# Reviewing a minibinder for ribosomal protein uS15

A tyrosine flanked by leucine, methionine and isoleucine marks one end of an otherwise arginine-rich site on small ribosomal subunit protein uS15. This review follows variants of a 91-residue helical minibinder modelled against that site. All structures and outcomes were predicted computationally, and none was verified by experiment.

Target sequence: MAISQERKNEIIKEYARHEGDTGSPEVQIAVLTEDINQLNEHARTHKKDHHSYRGLMKKIGHRRNLLAYLRKTDIQRYRELIQRLGLRR

Starting binder: SFLMLAKEFKEELQKLYDEFEEAAKGVNGENAQLMKKLFKNLAEDIEEDIEKLISAAKKGKSESTLEIIADKISNDLKIAKEFVQIMQNMQ

This is the structural model for those sequences.
């Protein structure tokens, strides 16, 4: 289950580094975080949907890989992003 | 102090370990085995980073350096909590 296109567009605008940015680590991580939150809520109400757990774990792993990449390549962007994600939760 | 913060991180990690172990009781299958591996690897990373925070604090490293280490631990603990929630939902 993907987030709505409208919600995704809101997140892209919020986390974009510049106009037109749809693929920076910040945007990807923010979109994944919203996807993960929605999939967690789905799993809470559909506990026997075993197929959804695999996708959820893949998204968490992908987000973690992107966070590691950002931390290695630009520590200040990493710090700013995780603070924004913490506040957003 | 950052040494007090490290102690708080250790306590939170231990709580998450206990919650994960409780949630994992009697839960089997490929998804459960993968989640157990992912949680263990993440918990080990957090333990390592807590020791780095303690060491850096004792060496008198700058507040900025200590904050960078603590920020990673705090974020990883949130991910660990997500893993606990997923395991709880599996059973």
């Amino acid at each position: 289950m993907a987030i709505s296109q409208e919600r995704k567009n809101e997140i892209i605008k919020e986390y974009a580094r510049h106009e037109g940015d749809t693929g920076s680590p910040e945007v990807q991580i923010a979109v994944l975080t919203e996807d993960i939150n929605q999939l967690n809520e789905h799993a809470r109400t559909h506990k026997k949907d075993h197929h959804s757990y695999r996708g959820l774990m893949k998204k968490i792993g992908h987000r973690r890989n992107l966070l590691a990449y950002l931390r290695k390549t630009d520590i200040q962007r990493y710090r700013e992003l995780i603070q924004r994600l913490g506040l957003r939760r | 102090s950052f040494l007090m913060l490290a102690k708080e991180f250790k306590e939170e990690l231990q709580k998450l370990y206990d919650e994960f172990e409780e949630a994992a009781k009697g839960v089997n299958g490929e998804n459960a085995q993968l989640m157990k591996k992912l949680f263990k690897n993440l918990a080990e990373d957090i333990e390592e980073d807590i020791e780095k925070l303690i060491s850096a604090a004792k060496k008198g490293k700058s507040e900025s350096t200590l904050e960078i280490i603590a920020d990673k631990i705090s974020n990883d603990l949130k991910i660990a909590k997500e893993f606990v929630q997923i395991m709880q939902n599996m059973q």

In the starting model, binder helix 2 covered the target's Met57. Helix 3 ran from target Arg79, past Arg63 and Ile60, to that tyrosine, Tyr53. Each step changed the parent, the best design up to that point, and was compared with it.

## The surface from target Tyr53 to Arg64

Step 1 changed binder aspartate 45 to tyrosine and asparagine 89 to phenylalanine. Asp45 had formed a salt bridge with target Arg64, while Asn89 had rested against target Ala43 and Arg44 and made a backbone hydrogen bond to Tyr53. The pair was predicted to weaken binding greatly. The binder could no longer be placed reliably. Aromatic rings may fit these polar positions poorly, but neither change was tested alone.

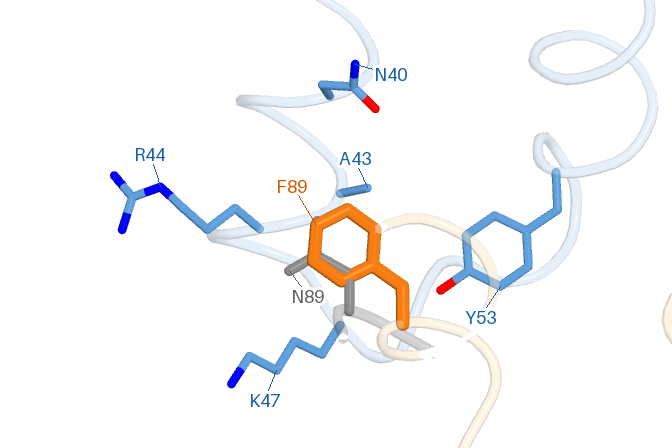
Binder asparagine 89 to phenylalanine near target Ala43, Arg44 and Tyr53, with the old side chain gray, the new one orange and target residues blue. Throughout, dashed lines are the polar contacts of just the one model drawn; the discussion ignores those that don't recur across predictions.

Step 2 changed binder glutamate 82, the salt-bridge partner of target Arg63, to arginine. The variant ranked far lower than the parent. Its position on the target was uncertain, plausibly because an attracting pair of charges had become a repelling one.

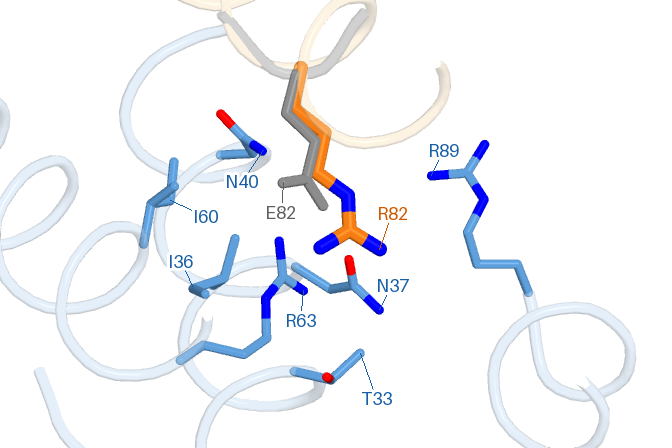
Binder glutamate 82 to arginine, overlaid on the parent's pose near target Ile36, Ile60 and Arg63.

Step 3 combined glutamine 85 to serine with methionine 90 to tryptophan. Binder Gln85 had only grazed target Asn40, whereas Met90 had leaned on target Tyr53. This design came out far behind, and no dependable arrangement emerged. A rigid indole may not settle against the tyrosine as flexible methionine can, although serine, a poorer helix former than glutamine, could share the blame.

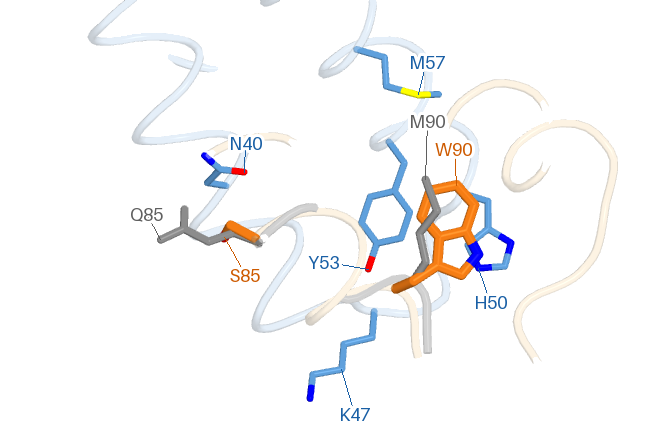
Binder methionine 90 to tryptophan and glutamine 85 to serine, with target Asn40, His50 and Tyr53.

## The flanks at target Arg71 and Arg54

In step 4, binder lysine 72, which lay against the like-charged target Arg71, was changed to arginine. The ranking hardly moved, and the parent stayed. Arg72 kept both the contact and the charge, which probably explains the tie. Elsewhere, binder Ile79 and Glu82 gained contact with target Ile60, while binder Asp71 lost its salt bridge to target Arg79 and binder Asn89 left target Ala43.

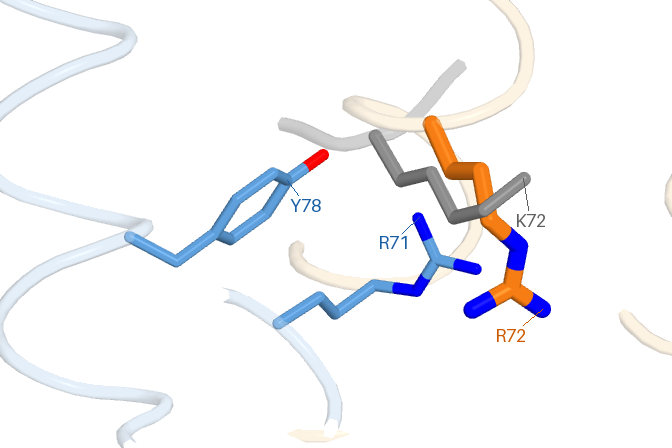
Binder lysine 72 to arginine beside target Arg71 and Tyr78.

Step 5 repeated lysine 72 to arginine and added glutamate 30 to glutamine, where the binder had a salt bridge with target Arg54. The prediction was about level with the parent, so neither change was kept. Binder Arg72 again lay against target Arg71, and Gln30 had no lasting partner. Since the arginine alone had been neutral, the bridge to Arg54 seemed to contribute little.

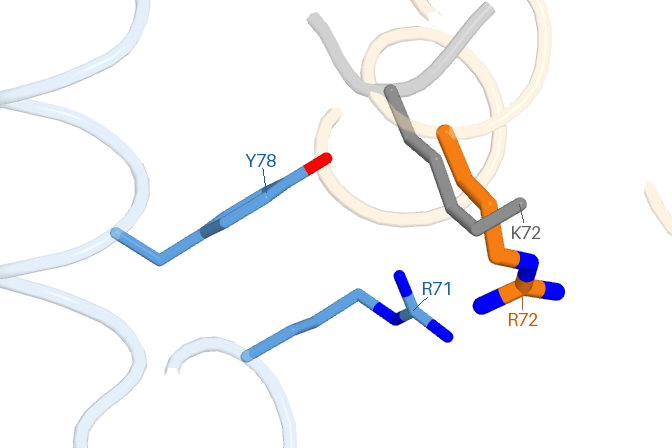
Binder lysine 72 to arginine in the double variant, with target Arg71 and Tyr78.

Step 6 changed glutamate 67 to glutamine and lysine 72 to tyrosine. Binder Glu67 had paired with target Arg79, and Lys72 had adjoined target Arg71. Together the changes were computed to be strongly unfavorable. Tyr72 touched target Arg71, Ile75 and Tyr78, but Gln67 held nothing consistently. Binder Lys78 reached target Arg89, and binder Asn89 lost target Ala43. Removing the charge at 67 may have cost more than the ring supplied, though the tyrosine could itself have been harmful.

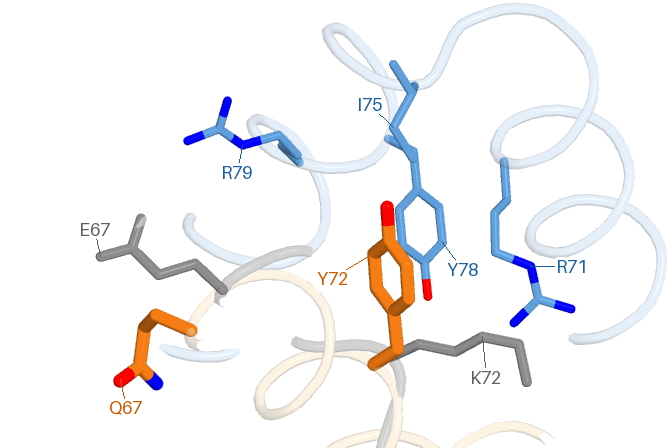
Binder lysine 72 to tyrosine and glutamate 67 to glutamine, facing target Arg71, Ile75, Tyr78 and Arg79.

## The salt bridges to target Arg63 and Arg54

Step 7 took binder glutamate 82, opposite target Arg63, to serine. The change was expected to hurt badly, and the modelled complex was too uncertain to read. Serine brings no positive charge, so repulsion alone could not account for both results here. Loss of the long acidic side chain was the likelier common cause.

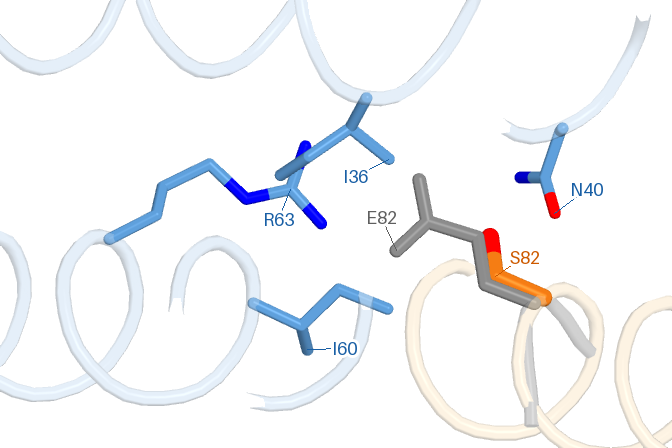
Binder glutamate 82 to serine, superimposed on the parent's pose beside target Ile60 and Arg63.

Step 8 changed binder glutamate 30, the partner of target Arg54, to tryptophan. It ranked lower. The ring lay against Arg54 in place of the salt bridge. Because glutamine had been tolerated here, the penalty probably came from the large hydrophobic side chain more than from the missing charge.

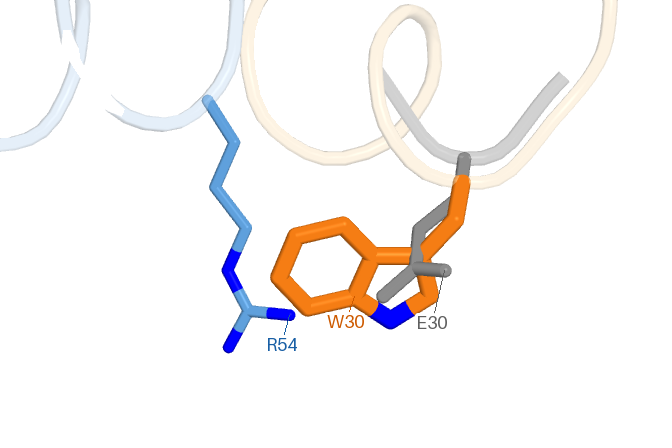
Binder glutamate 30 to tryptophan next to target Arg54.

Step 9 paired glutamate 82 to glutamine with asparagine 89 to arginine, altering the binder's contacts with target Arg63 and with target Ala43, Arg44 and Tyr53. Predicted binding was much weaker. Gln82 only brushed target Ile36, Asn40 and Ile60, while the new arginine hydrogen-bonded to target Asn40 and lay along Arg44 and Tyr53. Binder Lys78 bonded to the backbone of target Arg88 and binder Met90 reached target Met57, but binder Asp71 lost its bridge to target Arg79. The result fitted a need for negative charge at 82 without isolating it.

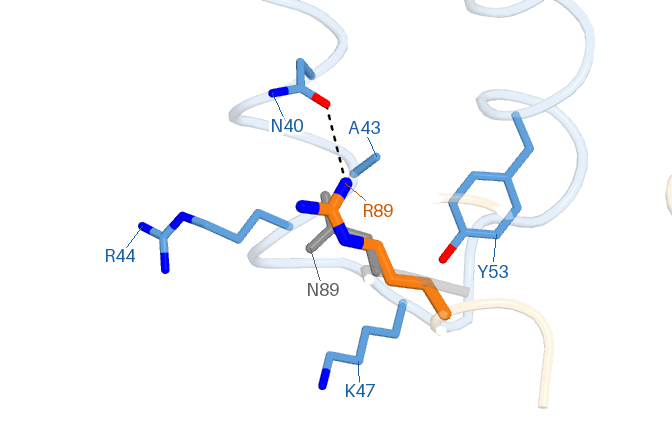
Binder asparagine 89 to arginine among target Asn40, Arg44 and Tyr53.

## The patch around target Leu56 and Ile60

Step 10 changed binder isoleucine 86, which nestled against target Tyr53 and Leu56, to methionine. The variant fell far behind in the prediction and had no trustworthy placement. Both residues are hydrophobic, so the patch appeared to select for shape, preferring compact, branched isoleucine to a longer chain.

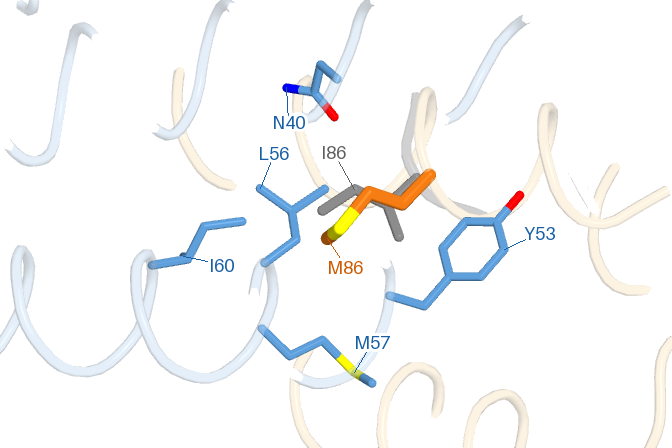
Binder isoleucine 86 to methionine, with target Tyr53, Leu56, Met57 and Ile60.

Step 11 changed lysine 78 to glutamine and isoleucine 86 to arginine. Binder Lys78 had skimmed target Gly86, and Ile86 had sat on target Tyr53 and Leu56. The combination ranked far lower, with its docking unresolved. A long, charged residue on a patch that had not accepted methionine was the likelier cause, although Gln78 was never examined separately.

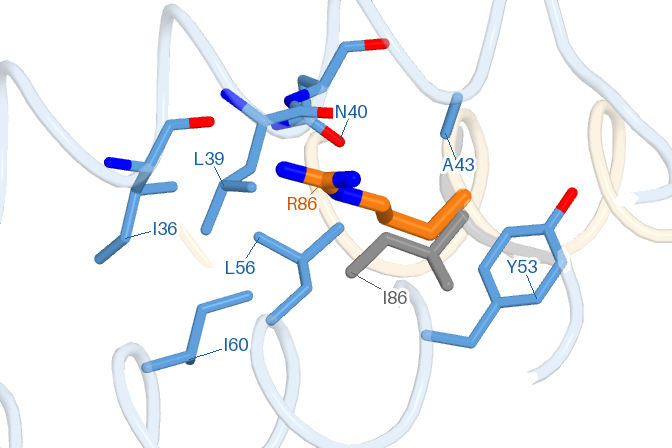
Binder isoleucine 86 to arginine, overlaid on the parent's pose near target Asn40, Tyr53 and Leu56.

In step 12, binder glutamate 82 went to tryptophan, replacing the acid that met target Arg63. This was computed to be highly unfavorable. The model offered no reliable contacts. Tryptophan can stack on arginine, but here it apparently could not substitute for the salt bridge.

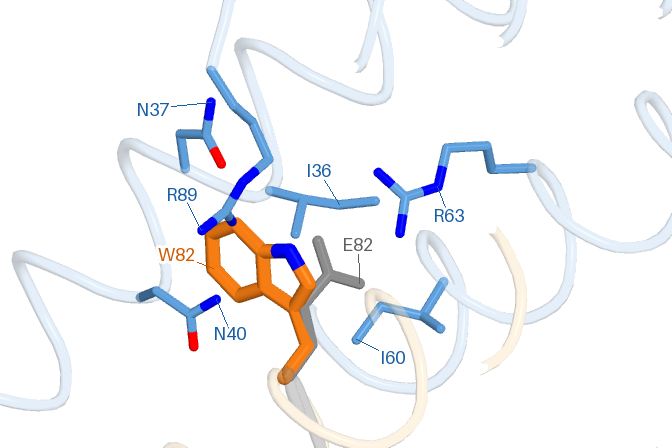
Binder glutamate 82 to tryptophan, placed on the parent's pose beside target Ile36, Ile60 and Arg63.

Step 13 changed binder isoleucine 79, in marginal contact with target Ile60 and Arg63, to threonine. The change was predicted to strengthen binding, and the variant became the parent. Thr79 made similarly faint contacts, now including target Arg64, so the contacts did not explain the gain. A smaller, polar side chain may simply be more comfortable beside arginines.

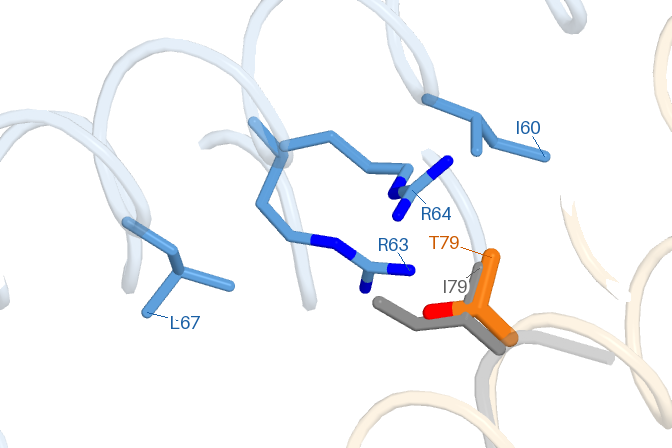
Binder isoleucine 79 to threonine near target Ile60, Arg63 and Arg64.

Step 14, with Thr79 in place, combined isoleucine 68 to glutamate and isoleucine 86 to methionine. Binder Ile68 had rested on target Ile75 and Arg79, and Ile86 on target Tyr53 and Leu56. The design came out far behind and could not be positioned with confidence. Met86 had been enough to cause such a drop earlier, so little could be concluded about Glu68.

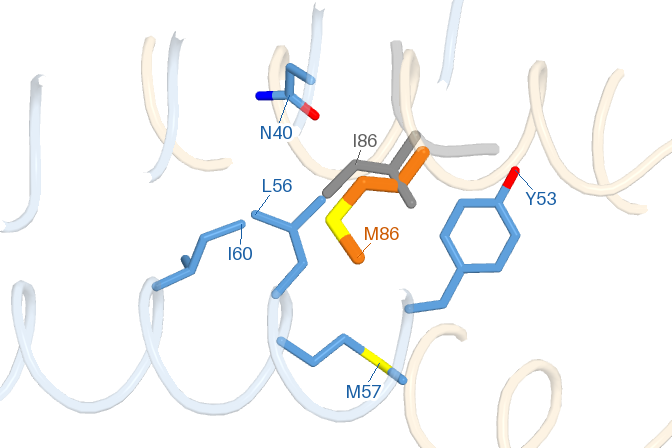
Binder isoleucine 86 to methionine in the double variant, facing target Tyr53, Leu56 and Ile60.

## Along binder helix 3, from target Arg79 to Tyr53

Step 15 changed binder asparagine 75, which touched target Ile82, to tyrosine. The predicted effect was neutral, and asparagine was retained. The ring spanned target Leu67 and Ile82, suggesting room for a larger residue but little reward for filling it.

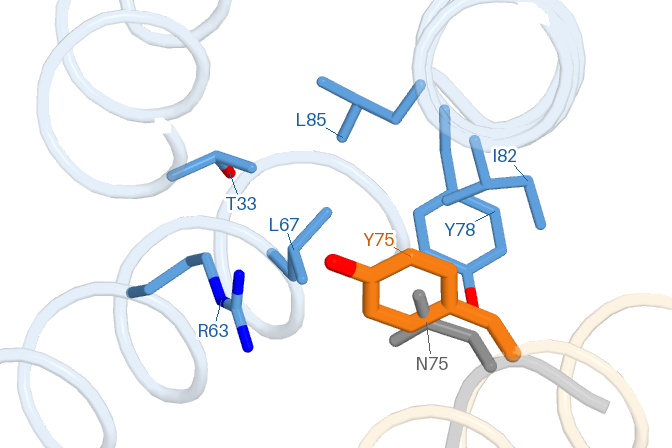
Binder asparagine 75 to tyrosine, with target Leu67, Tyr78 and Ile82.

Step 16 changed binder serine 64, at the fringe of target Arg79, to valine. It ranked alongside the parent and was not carried forward. Valine also made only glancing contact with Arg79, probably too little to matter.

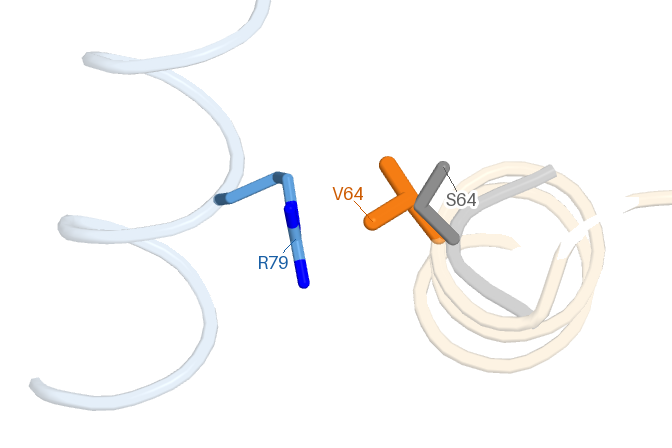
Binder serine 64 to valine near target Arg79.

Step 17 joined serine 64 to leucine with phenylalanine 83 to tyrosine. Binder Ser64 had grazed target Arg79, and Phe83 had covered target Ile60. The pair came out ahead, giving a new parent that also kept Thr79. Leu64 and Tyr83 made the same contacts as their predecessors. Binder Thr79 now rested on target Arg64, which lost its bridge to binder Asp45, and binder Ile68 withdrew from target Arg79. Leucine may have stabilized the helix, or the tyrosine hydroxyl may have suited the polar surroundings of Ile60, but the credit could not be assigned.

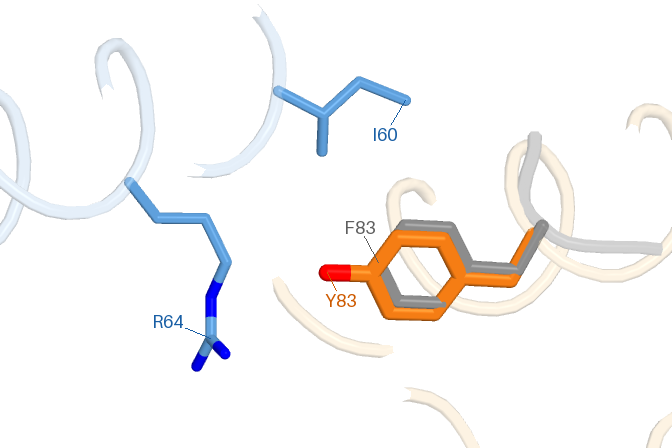
Binder phenylalanine 83 to tyrosine beside target Ile60 and Arg64.

Step 18 changed binder asparagine 89 to aspartate. The asparagine had touched target Ala43, Arg44 and Tyr53, with a backbone hydrogen bond to the tyrosine. The change was expected to hurt severely. The binder adopted a different pose, in which Asp89 had no stable partner. As the two side chains are nearly the same size, the charge or the lost amide was probably responsible, despite the nearby arginine.

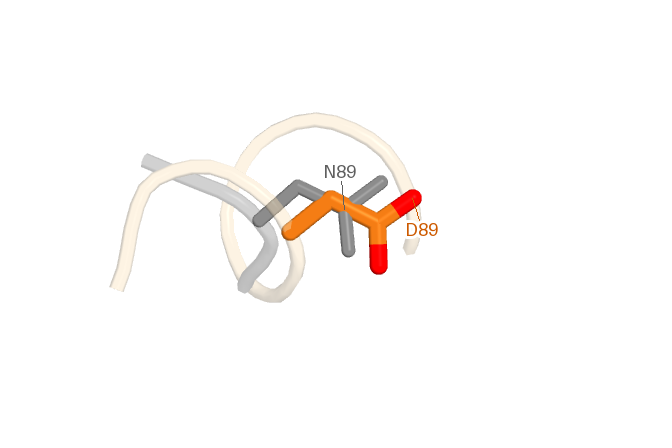
Binder asparagine 89 to aspartate, with the parent overlaid on the variant's pose and no target residue near enough to draw.

Step 19 changed isoleucine 68 to phenylalanine and threonine 79 to tryptophan. These binder residues had contacted target Ile75 and Arg64, respectively. The variant ranked lower and was set aside. Phe68 spread across target Ile75, Tyr78 and Arg79, and Trp79 met target Arg63 and Leu67. Binder Asn31 and Ile86 regained target Tyr53, and binder Asp45 its bridge to target Arg64. However, binder Asn31 and Leu38 left target Met57, and binder Asp71 left target Ile82. The added bulk may have shifted the binder at the expense of that packing.

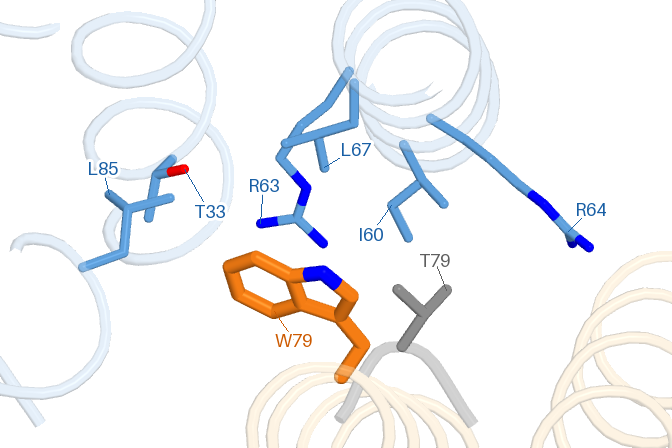
Binder threonine 79 to tryptophan among target Arg63, Arg64 and Leu67.

## The whole interface

The best design came from step 17 and ranked far above the start. It carried serine 64 to leucine, isoleucine 79 to threonine and phenylalanine 83 to tyrosine.

Final binder: SFLMLAKEFKEELQKLYDEFEEAAKGVNGENAQLMKKLFKNLAEDIEEDIEKLISAAKKGKSELTLEIIADKISNDLKTAKEYVQIMQNMQ

Its confidently predicted interface also took in the target's C-terminal tail. Binder Glu8 and Glu12 formed salt bridges with target Arg89, against which binder Phe9 rested. Binder Ser74 and Asn75 hydrogen-bonded to the tail's backbone, and binder Asp71 bridged target Arg79 and Arg88. Nearer the centre, binder Asp76 paired with target Arg64.

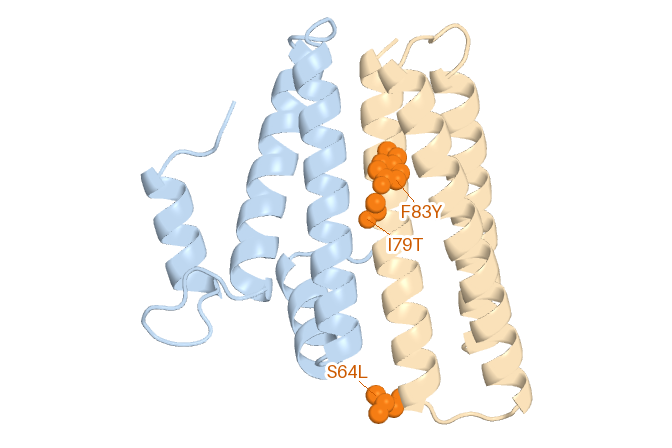
The final complex, with the target pale blue, the binder pale orange and side chains that differ from the start as orange spheres.

The predictions favored a binder that meets this target's arginines with acids and its hydrophobic patch with closely fitting side chains. The clearest preferences were glutamate at binder position 82 for target Arg63, branched isoleucine at 86 for target Leu56, and neutral asparagine at 89 for target Ala43, Arg44 and Tyr53. Binder Met90 and Glu67 also looked worth keeping, though only from paired changes, and the hydrophobic residues at 34, 35 and 38 covered target Met57 but were never varied.

Small, polar threonine was favored at binder position 79, as was the combination of Leu64 and Tyr83. Glutamine at 30, arginine at 72 and tyrosine at 75 were tolerated without benefit. The predictions argued against removing the acid at 82, lengthening the side chain at 86, placing a charge at 89, and adding large aromatic rings merely to gain contact.